# Exploring a minibinder against SCY1-like protein 2

The target is SCY1-like protein 2 from Geodia barretti.

Target sequence: MLDALDKHIVHDHILPLLQQIPSRAPGVLMAILGIYHAVMKNKKIGMDKVLLATRILPFVVPLSVEPTLNVAQFKQFMVVIRDMLQSVETEQLTQLEQLSQMEEQTRSGVVFPPFPH

Starting binder: SLIIRFLQSPKIQRRAERFAAREQRKVEGGVLSLEQVDRLEEEIKKELAKEIENEEELDILAFFLVIKIFLNLIILLIESEARRRRRRRRRRRR

Folding the sequences together gives this model.
């Protein structure tokens, strides 16, 4: 219950606020990246594949090519972006493997309860 | 909730504001690193450990304080940029 409220505050209030910040100065961009890094690191909060793929990555990837970033800043953006992509890949593969197992069990005439969400 | 109560504490807010001001100088003079984000979170956990024994609660509160500090840092950086722009415009008019 507490985890659901904490996740709601982050996903529905904090993360959208970051996308409305009216500055693209390198220091501001690095602070935004720092927040995404902290969220990605927190296993109880995190970000699911749909949030990452449809809302976060489309915002962060363009920021990584801002011409005012230096080499070190760009490299740190790419660390976080790669972590986000890895998270999406892992979650999507897990879901697709589960769906494949359920479809094979249905064709064989044996049905098990779906994996709980 | 417990998290909202701690984030609204004037003592914690003053600590967050002091950290944000310090980190602003580092960002203005250099590159904020992901390692500094992790280190800040650990420093906050150490400060809160005397008041909070539950490790799970400690982790969550430190996490939200890191976010608050960085949001405050963003505000300070935007205000600093605005002040520099106003000073440049005044010099050009003179």
């Amino acid at each position: 219950m507490l985890d659901a409220l904490d996740k709601h505050i982050v996903h529905d209030h904090i993360l959208p606020l970051l996308q409305q910040i009216p500055s693209r100065a390198p220091g501001v961009l690095m602070a935004i990246l720092g927040i995404y890094h902290a969220v990605m690191k927190n296993k109880k909060i995190g970000m699911d594949k749909v949030l990452l793929a449809t809302r976060i990555l489309p915002f962060v990837v363009p920021l990584s090519v801002e011409p005012t970033l230096n080499v070190a800043q760009f490299k740190q953006f790419m660390v976080v972006i790669r972590d986000m992509l890895q998270s999406v890949e892992t979650e999507q593969l897990t879901q697709l493997e589960q769906l494949s197992q359920m479809e094979e069990q249905t064709r064989s005439g044996v049905v098990f309860p779906p994996f709980p969400h | 909730s417990l998290i909202i109560r701690f984030l609204q504490s004037p003592k914690i807010q003053r600590r967050a504001e002091r950290f944000a001001a310090r980190e602003q100088r580092k960002v203005e003079g250099g590159v904020l690193s992901l390692e500094q984000v992790d280190r800040l979170e650990e420093e906050i956990k150490k400060e809160l450990a005397k008041e909070i024994e539950n490790e799970e609660e400690l982790d969550i509160l430190a996490f939200f304080l890191v976010i608050k500090i960085f949001l405050n840092l963003i505000i300070l950086l935007i205000e600093s940029e605005a002040r520099r722009r106003r000073r440049r415009r005044r010099r050009r008019r003179r």

Every structure here is a computer model of the binder with its target, and every outcome is predicted from those models rather than measured.

## 1. D38N and F63Y

Binder D38 hydrogen-bonds to target H37 and forms a salt bridge with K41. Binder F63 rests against target V10, A38, V39, N42 and I45.

With D38N and F63Y, predicted binding comes out far weaker than for the starting design. The model finds no reliable placement for the binder, leaving no new contacts to inspect. Asparagine cannot keep the salt bridge, and tyrosine's extra hydroxyl may crowd a largely nonpolar site. Either could be responsible.

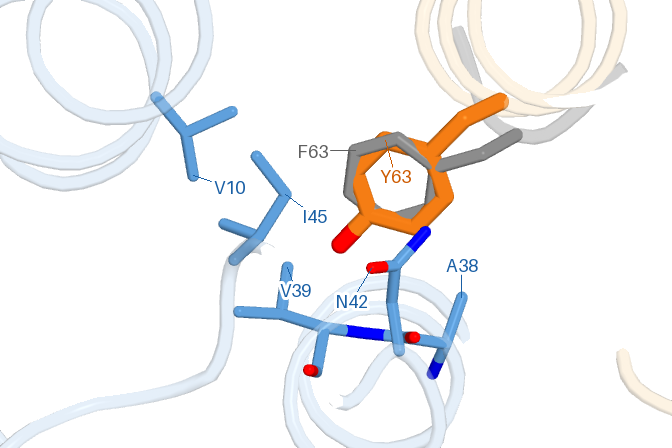
F63Y overlaid on the earlier pose near target V10, A38, V39, N42 and I45, with the old side chain gray, the new one orange and target residues blue. Only one of the repeated predictions is pictured each time, with dashes for its possible hydrogen bonds; a bond that most other predictions lack is treated as absent in the text.

## 2. V31A and V66A

Binder V31, in a loop, grazes target N70 and Q76, while binder V66 only brushes target A38.

Shortening both to alanine makes little difference to predicted binding. Binder A31 lightly touches target Q73, A66 has no lasting contact, and binder V37 now meets target G34. Both valines probably contribute little, and the starting design stays.

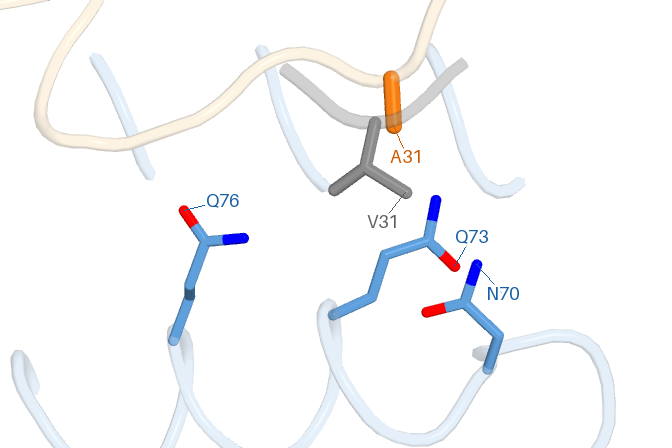
V31A beside target N70, Q73 and Q76.

## 3. V27N and I74M

Binder V27 lies against target G27. Binder I74, on the third helix, sits among target I21, V28 and A31.

The V27N and I74M variant loses much of its predicted affinity, and its position on the target becomes uncertain. Flexible methionine may fill that nonpolar patch less well than branched isoleucine, or polar asparagine may be unwelcome at 27. The pair does not separate these possibilities.

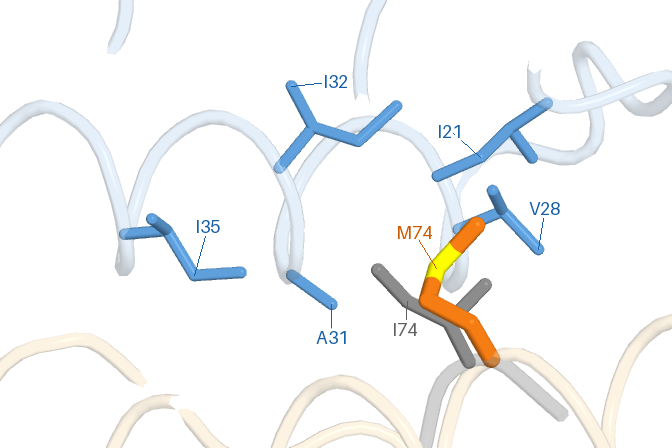
I74M overlaid on the earlier pose, with target I21, V28, A31, I32 and I35.

## 4. E56L and L71M

Binder E56 forms a salt bridge with target K44, though it also lies near the like charge of target D3. Binder L71 contacts target I35.

With E56L and L71M in place, predicted binding falls sharply, and no convincing complex emerges. Leucine offers the lysine no polar partner, and methionine may fit I35 differently, but the cause remains open.

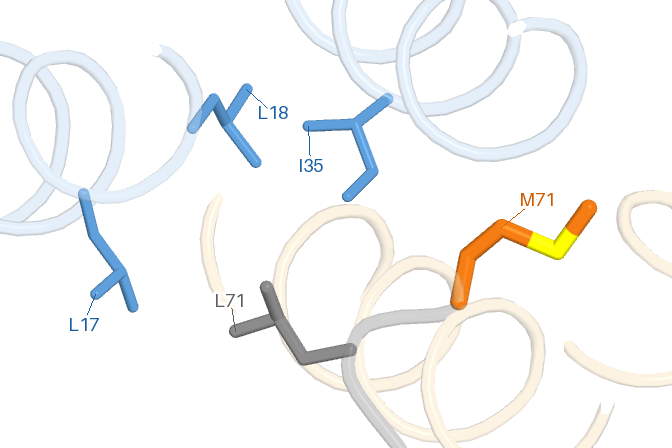
L71M overlaid on the earlier pose, near target L17, L18 and I35.

## 5. F6E and V31E

Binder F6 has no persistent contact with the target, and binder V31 only skims target N70 and Q76. Both are in loops.

With these two glutamates, predicted affinity improves over the starting design. Binder E31 hydrogen-bonds to target N70 and Q73, while E6 still has no regular partner. Binder L32 picks up target A31, and binder V27 leaves target G27.

Glutamate plausibly has the reach and the oxygen atoms to engage two amides that valine cannot bond with. Removing a nonpolar ring at 6 may also matter. Both mutations are carried forward in the best design so far.

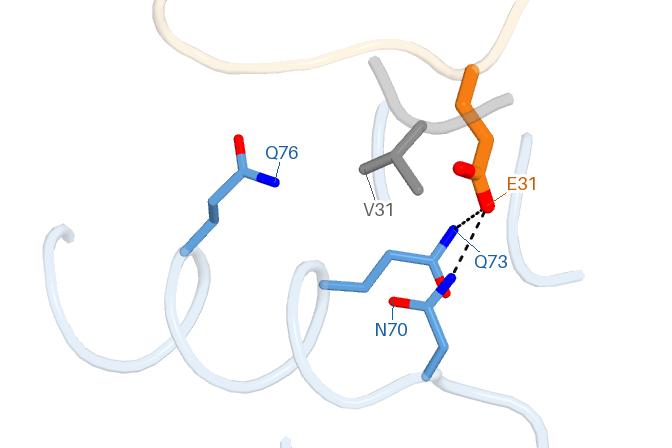
V31E with target N70, Q73 and Q76.

## 6. F70L and I78M

Binder F70 lies over target G34 and I35. Two helical turns along, binder I78 touches target S23.

Together, F70L and I78M improve predicted binding. Binder L70 keeps both neighbors with a smaller side chain, and M78 extends across target I21, P22 and S23. Elsewhere, binder R5 gains contact with target L5 and binder I74 with target V28, while binder L34 loses target V79.

Methionine's length may let it cover more surface, and leucine may let the helix settle closer, though neither is tested alone. The best design so far now carries F6E, V31E, F70L and I78M.

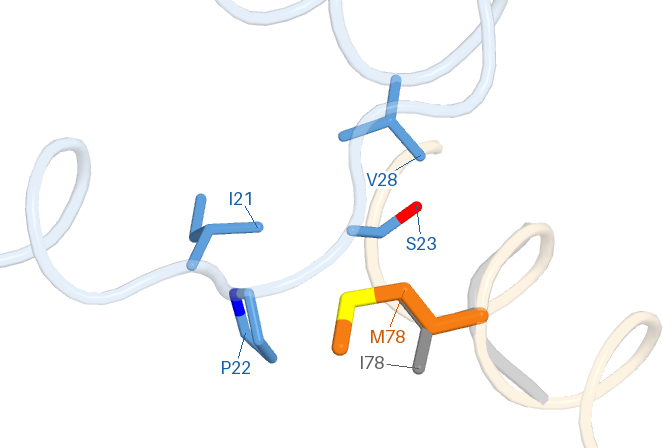
I78M with target I21, P22, S23 and V28.

## 7. V27A and I44A

In the best design so far, neither binder V27 nor binder I44 has a lasting target contact.

With V27A and I44A, predicted binding comes out about equal to that design. Neither alanine engages the target, which likely explains the tolerance. Other contacts shuffle: binder I67 gains target I35, for example, and binder E31 loses its hydrogen bond to target N70, suggesting that this bond is not essential. Neither mutation is kept.

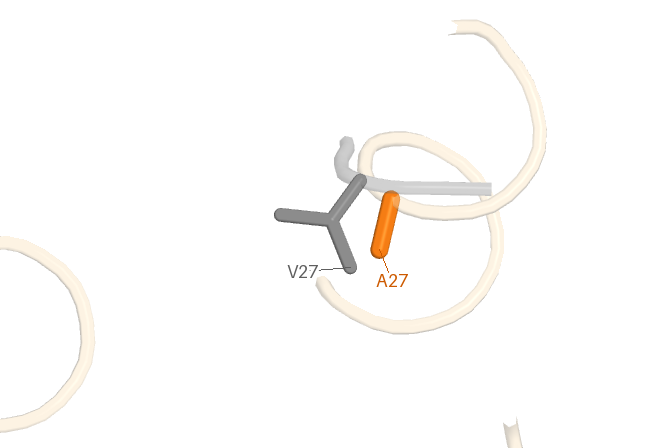
V27A, with no target residue near enough to be drawn.

## 8. V27A and I60M

Binder V27 stands clear of the target, whereas binder I60 rests against target D6 and I45.

This pair hurts predicted binding. Binder M60 keeps both neighbors and adds target K44, and A27 grazes target G27. However, binder R5 loses target L5 and its salt bridge to D6, and binder E31 again loses target N70.

Because V27A is tolerated in design 7, I60M is the likelier cause, perhaps because its longer chain disturbs the arrangement around D6. Touching more residues does not guarantee a better fit.

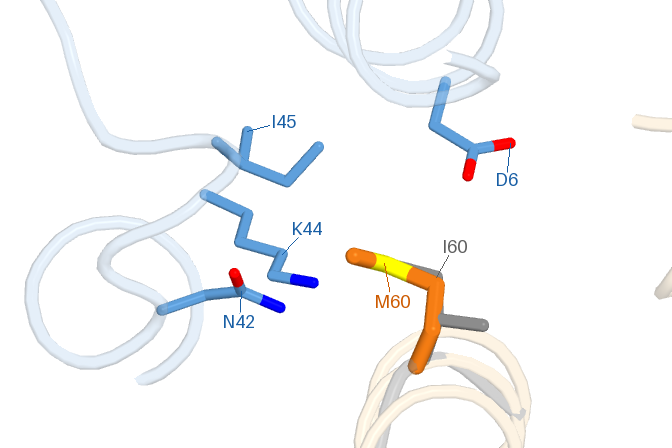
I60M among target D6, N42, K44 and I45.

## 9. L34T and E41Y

Binder L34, on the second helix, nestles against target L33, H37, Q76 and V80, and its backbone hydrogen-bonds to Q76. Binder E41 forms a salt bridge with target K41.

The L34T and E41Y variant suffers a large loss of predicted affinity, and the model cannot place it with confidence. Threonine is probably too short and polar to replace leucine, and tyrosine removes a charge pair, so both may contribute.

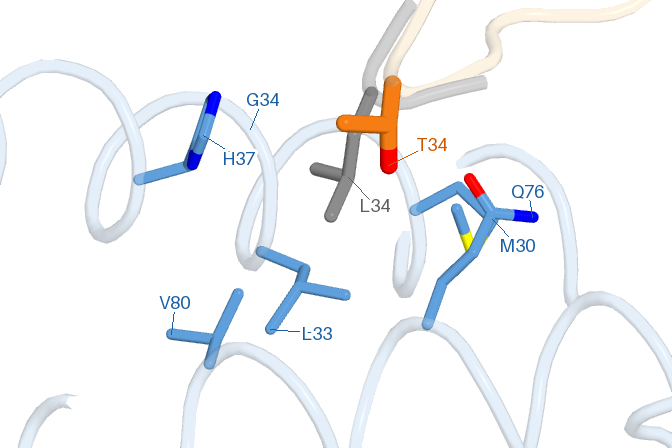
L34T overlaid on the earlier pose, with target M30, L33, G34, H37, Q76 and V80.

## 10. L7E and F64Y

Binder L7 has no regular target partner. Binder F64 covers target D6, I9, V10 and I14.

With L7E and F64Y in place, predicted binding stays level. Binder Y64 hydrogen-bonds to target D6 but leaves the three nonpolar residues, and binder I60 loses target I45. E7 remains uninvolved. The new polar bond may offset the lost packing, and the best design so far is unchanged.

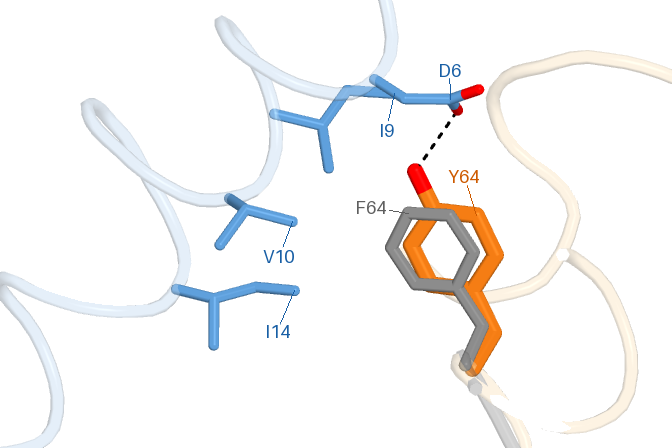
F64Y beside target D6, I9, V10 and I14.

## 11. S33L and L34N

Binder S33 just brushes target M30 and Q76. Its neighbor L34 occupies the site formed by target L33, H37, Q76 and V80.

Predicted affinity with S33L and L34N is diminished relative to the best design so far. Binder L33 now leans on target Q76. Binder N34 keeps target H37 and the backbone bond to Q76, and adds another hydrogen bond there, but loses target L33 and V80. The extra bond may not repay the lost nonpolar contact, although S33L could share the blame.

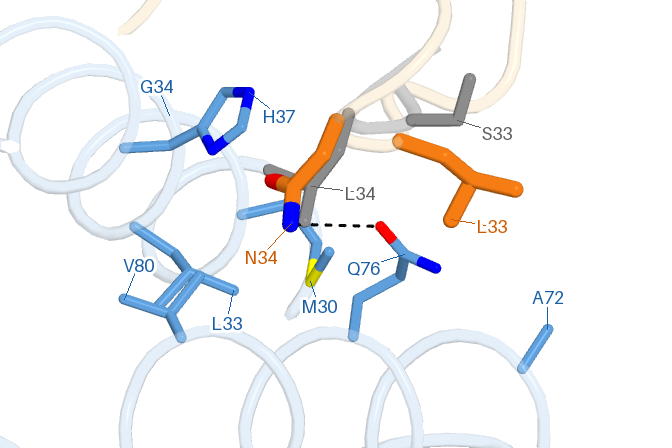
S33L and L34N with target M30, L33, G34, H37, A72, Q76 and V80.

## 12. E31D and E56Q

Binder E31 hydrogen-bonds to target N70, and binder E56 pairs with the charge of target K44.

These two conservative mutations hardly move predicted binding. The shorter binder D31 only grazes target N70 and Q73, while Q56 trades the salt bridge for a hydrogen bond to target K44. A neutral polar partner seems sufficient for this lysine, and the bond from position 31 again looks dispensable. Both glutamates stay.

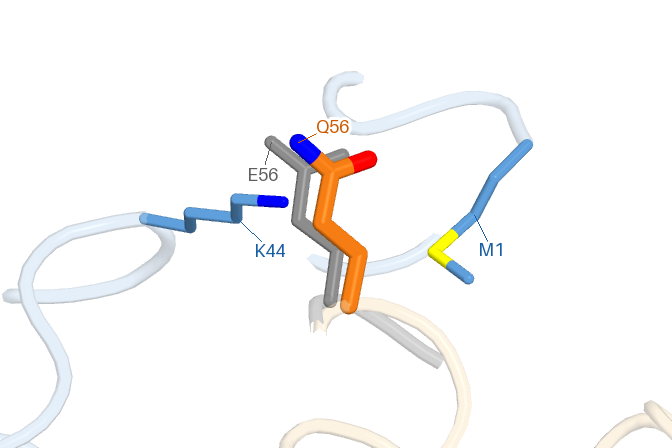
E56Q near target M1 and K44.

## 13. L32M and V37R

Binder L32 sits against target M30 and A31, and binder V37 lightly touches target G34 and H37.

With L32M and V37R, predicted binding comes out far weaker than for the best design so far. The binder shifts on the target, and neither new side chain holds a contact. Binder R5 loses target L5 and D6, and binder E31 loses target N70. Arginine may be too large for the space beside G34, or methionine may anchor the loop less well.

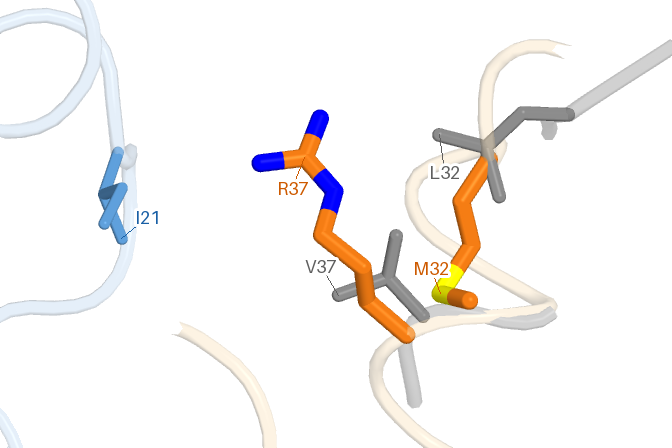
L32M and V37R with the old binder overlaid on the new pose, and target I21 drawn.

## 14. F63E and L77H

Binder F63 contacts target V10, A38, V39, N42 and I45, and binder L77 covers target G27 and V28.

Making both positions polar leaves predicted binding about the same. Binder E63 keeps target A38, N42 and I45 but loses V10 and V39, and binder I60 loses target I45. Binder H77 retains both of leucine's neighbors.

The contacts do not explain why losing the phenyl ring costs so little. The result does caution against blaming design 1 on polarity at 63 alone. Neither mutation is carried forward.

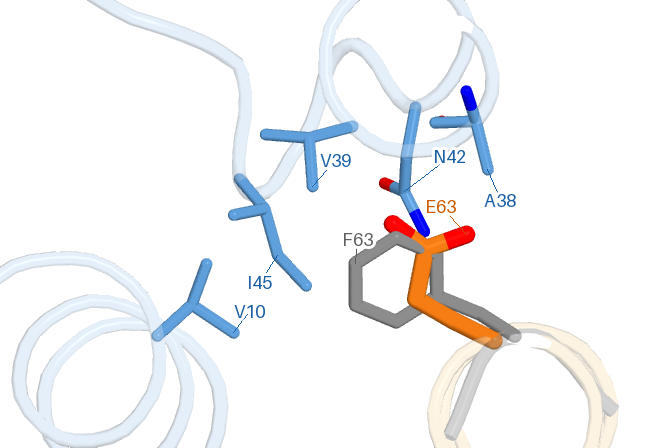
F63E with target V10, A38, V39, N42 and I45.

## 15. L34D and D59E

Binder L34 lies against target L33, H37, Q76 and V80, while binder D59 has no stable target contact.

The L34D and D59E variant is predicted to lose a great deal of affinity and has no dependable pose. Since D59E is a mild change at a position without a partner, a charge next to target L33 and V80 is the more plausible cause. That agrees with designs 9 and 11, which also put polar residues at 34.

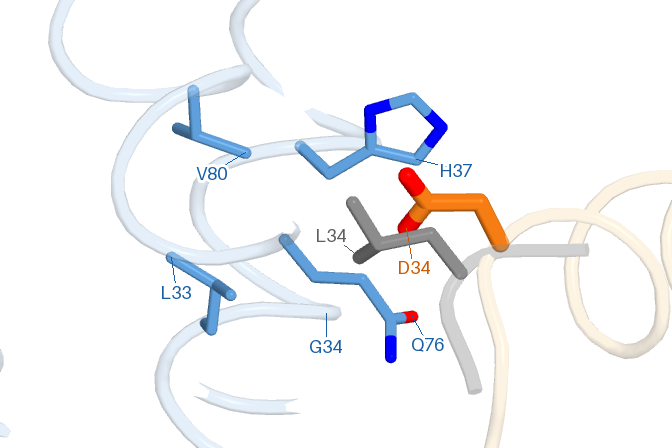
L34D overlaid on the earlier pose, with target L33, G34, H37, Q76 and V80.

## 16. D59Y and L77F

Binder D59 holds no lasting contact, and binder L77 rests on target G27 and V28.

With D59Y and L77F in place, predicted binding drops steeply, and the model settles on no clear arrangement. Phenylalanine may be too bulky where the smaller histidine ring is tolerated, or tyrosine may intrude at 59. Without a pose, this remains conjecture.

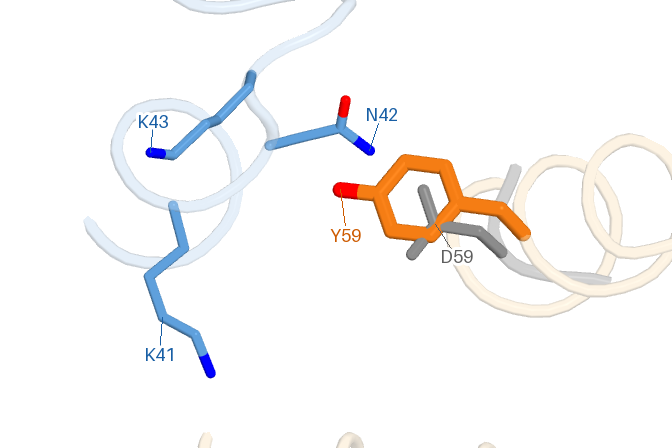
D59Y overlaid on the earlier pose, near target K41, N42 and K43.

## What the target wants from a binder

The best design overall is design 6, which carries F6E, V31E, F70L and I78M. It has a confidently modelled interface and stronger predicted binding than the starting design.

Final binder: SLIIRELQSPKIQRRAERFAAREQRKVEGGELSLEQVDRLEEEIKKELAKEIENEEELDILAFFLVIKILLNLIILLMESEARRRRRRRRRRRR

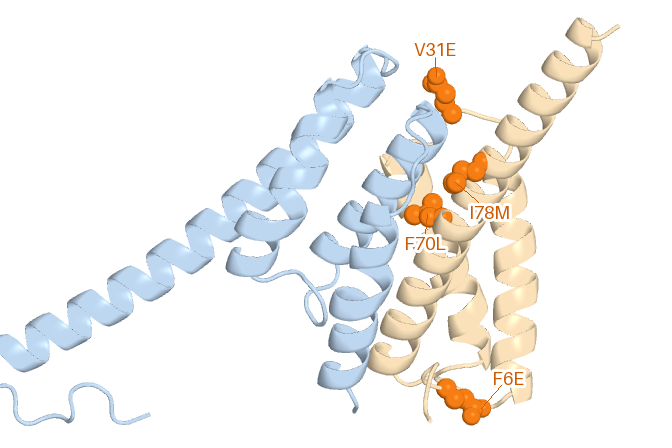
The final complex, with the target pale blue, the binder pale orange and side chains that differ from the start shown as orange spheres.

The predictions favor a mostly nonpolar face on the binder's third helix. Binder I60, F63, F64 and I67 cover the region around target V10, I14 and I45. Binder L70 and L71 meet target I35, and I74, L77 and M78 span the patch around target I21 and V28. Shape seems to matter: methionine appears in an improved design at 78, but in poorer ones at 32, 60, 71 and 74. Some polarity is tolerated, as E63, Y64 and H77 show.

A second nonpolar anchor comes from binder L32, against target M30 and A31, and L34, against target L33 and V80. Position 34 gives the most consistent signal, since every design with a polar residue there is predicted to bind more weakly.

Around these patches, the models favor complementary polar groups: binder R5 at target D6, D38 and E41 at target K41, and glutamate or glutamine at 56 for target K44. Binder E31 suits target N70, though its hydrogen bond appears optional.

The predictions argue against polar residues at binder position 34 and, more tentatively, against removing the acids facing target K41 or adding bulk at binder positions 37, 59 and 77. Because every mutation is tested with a partner, these preferences remain inferences.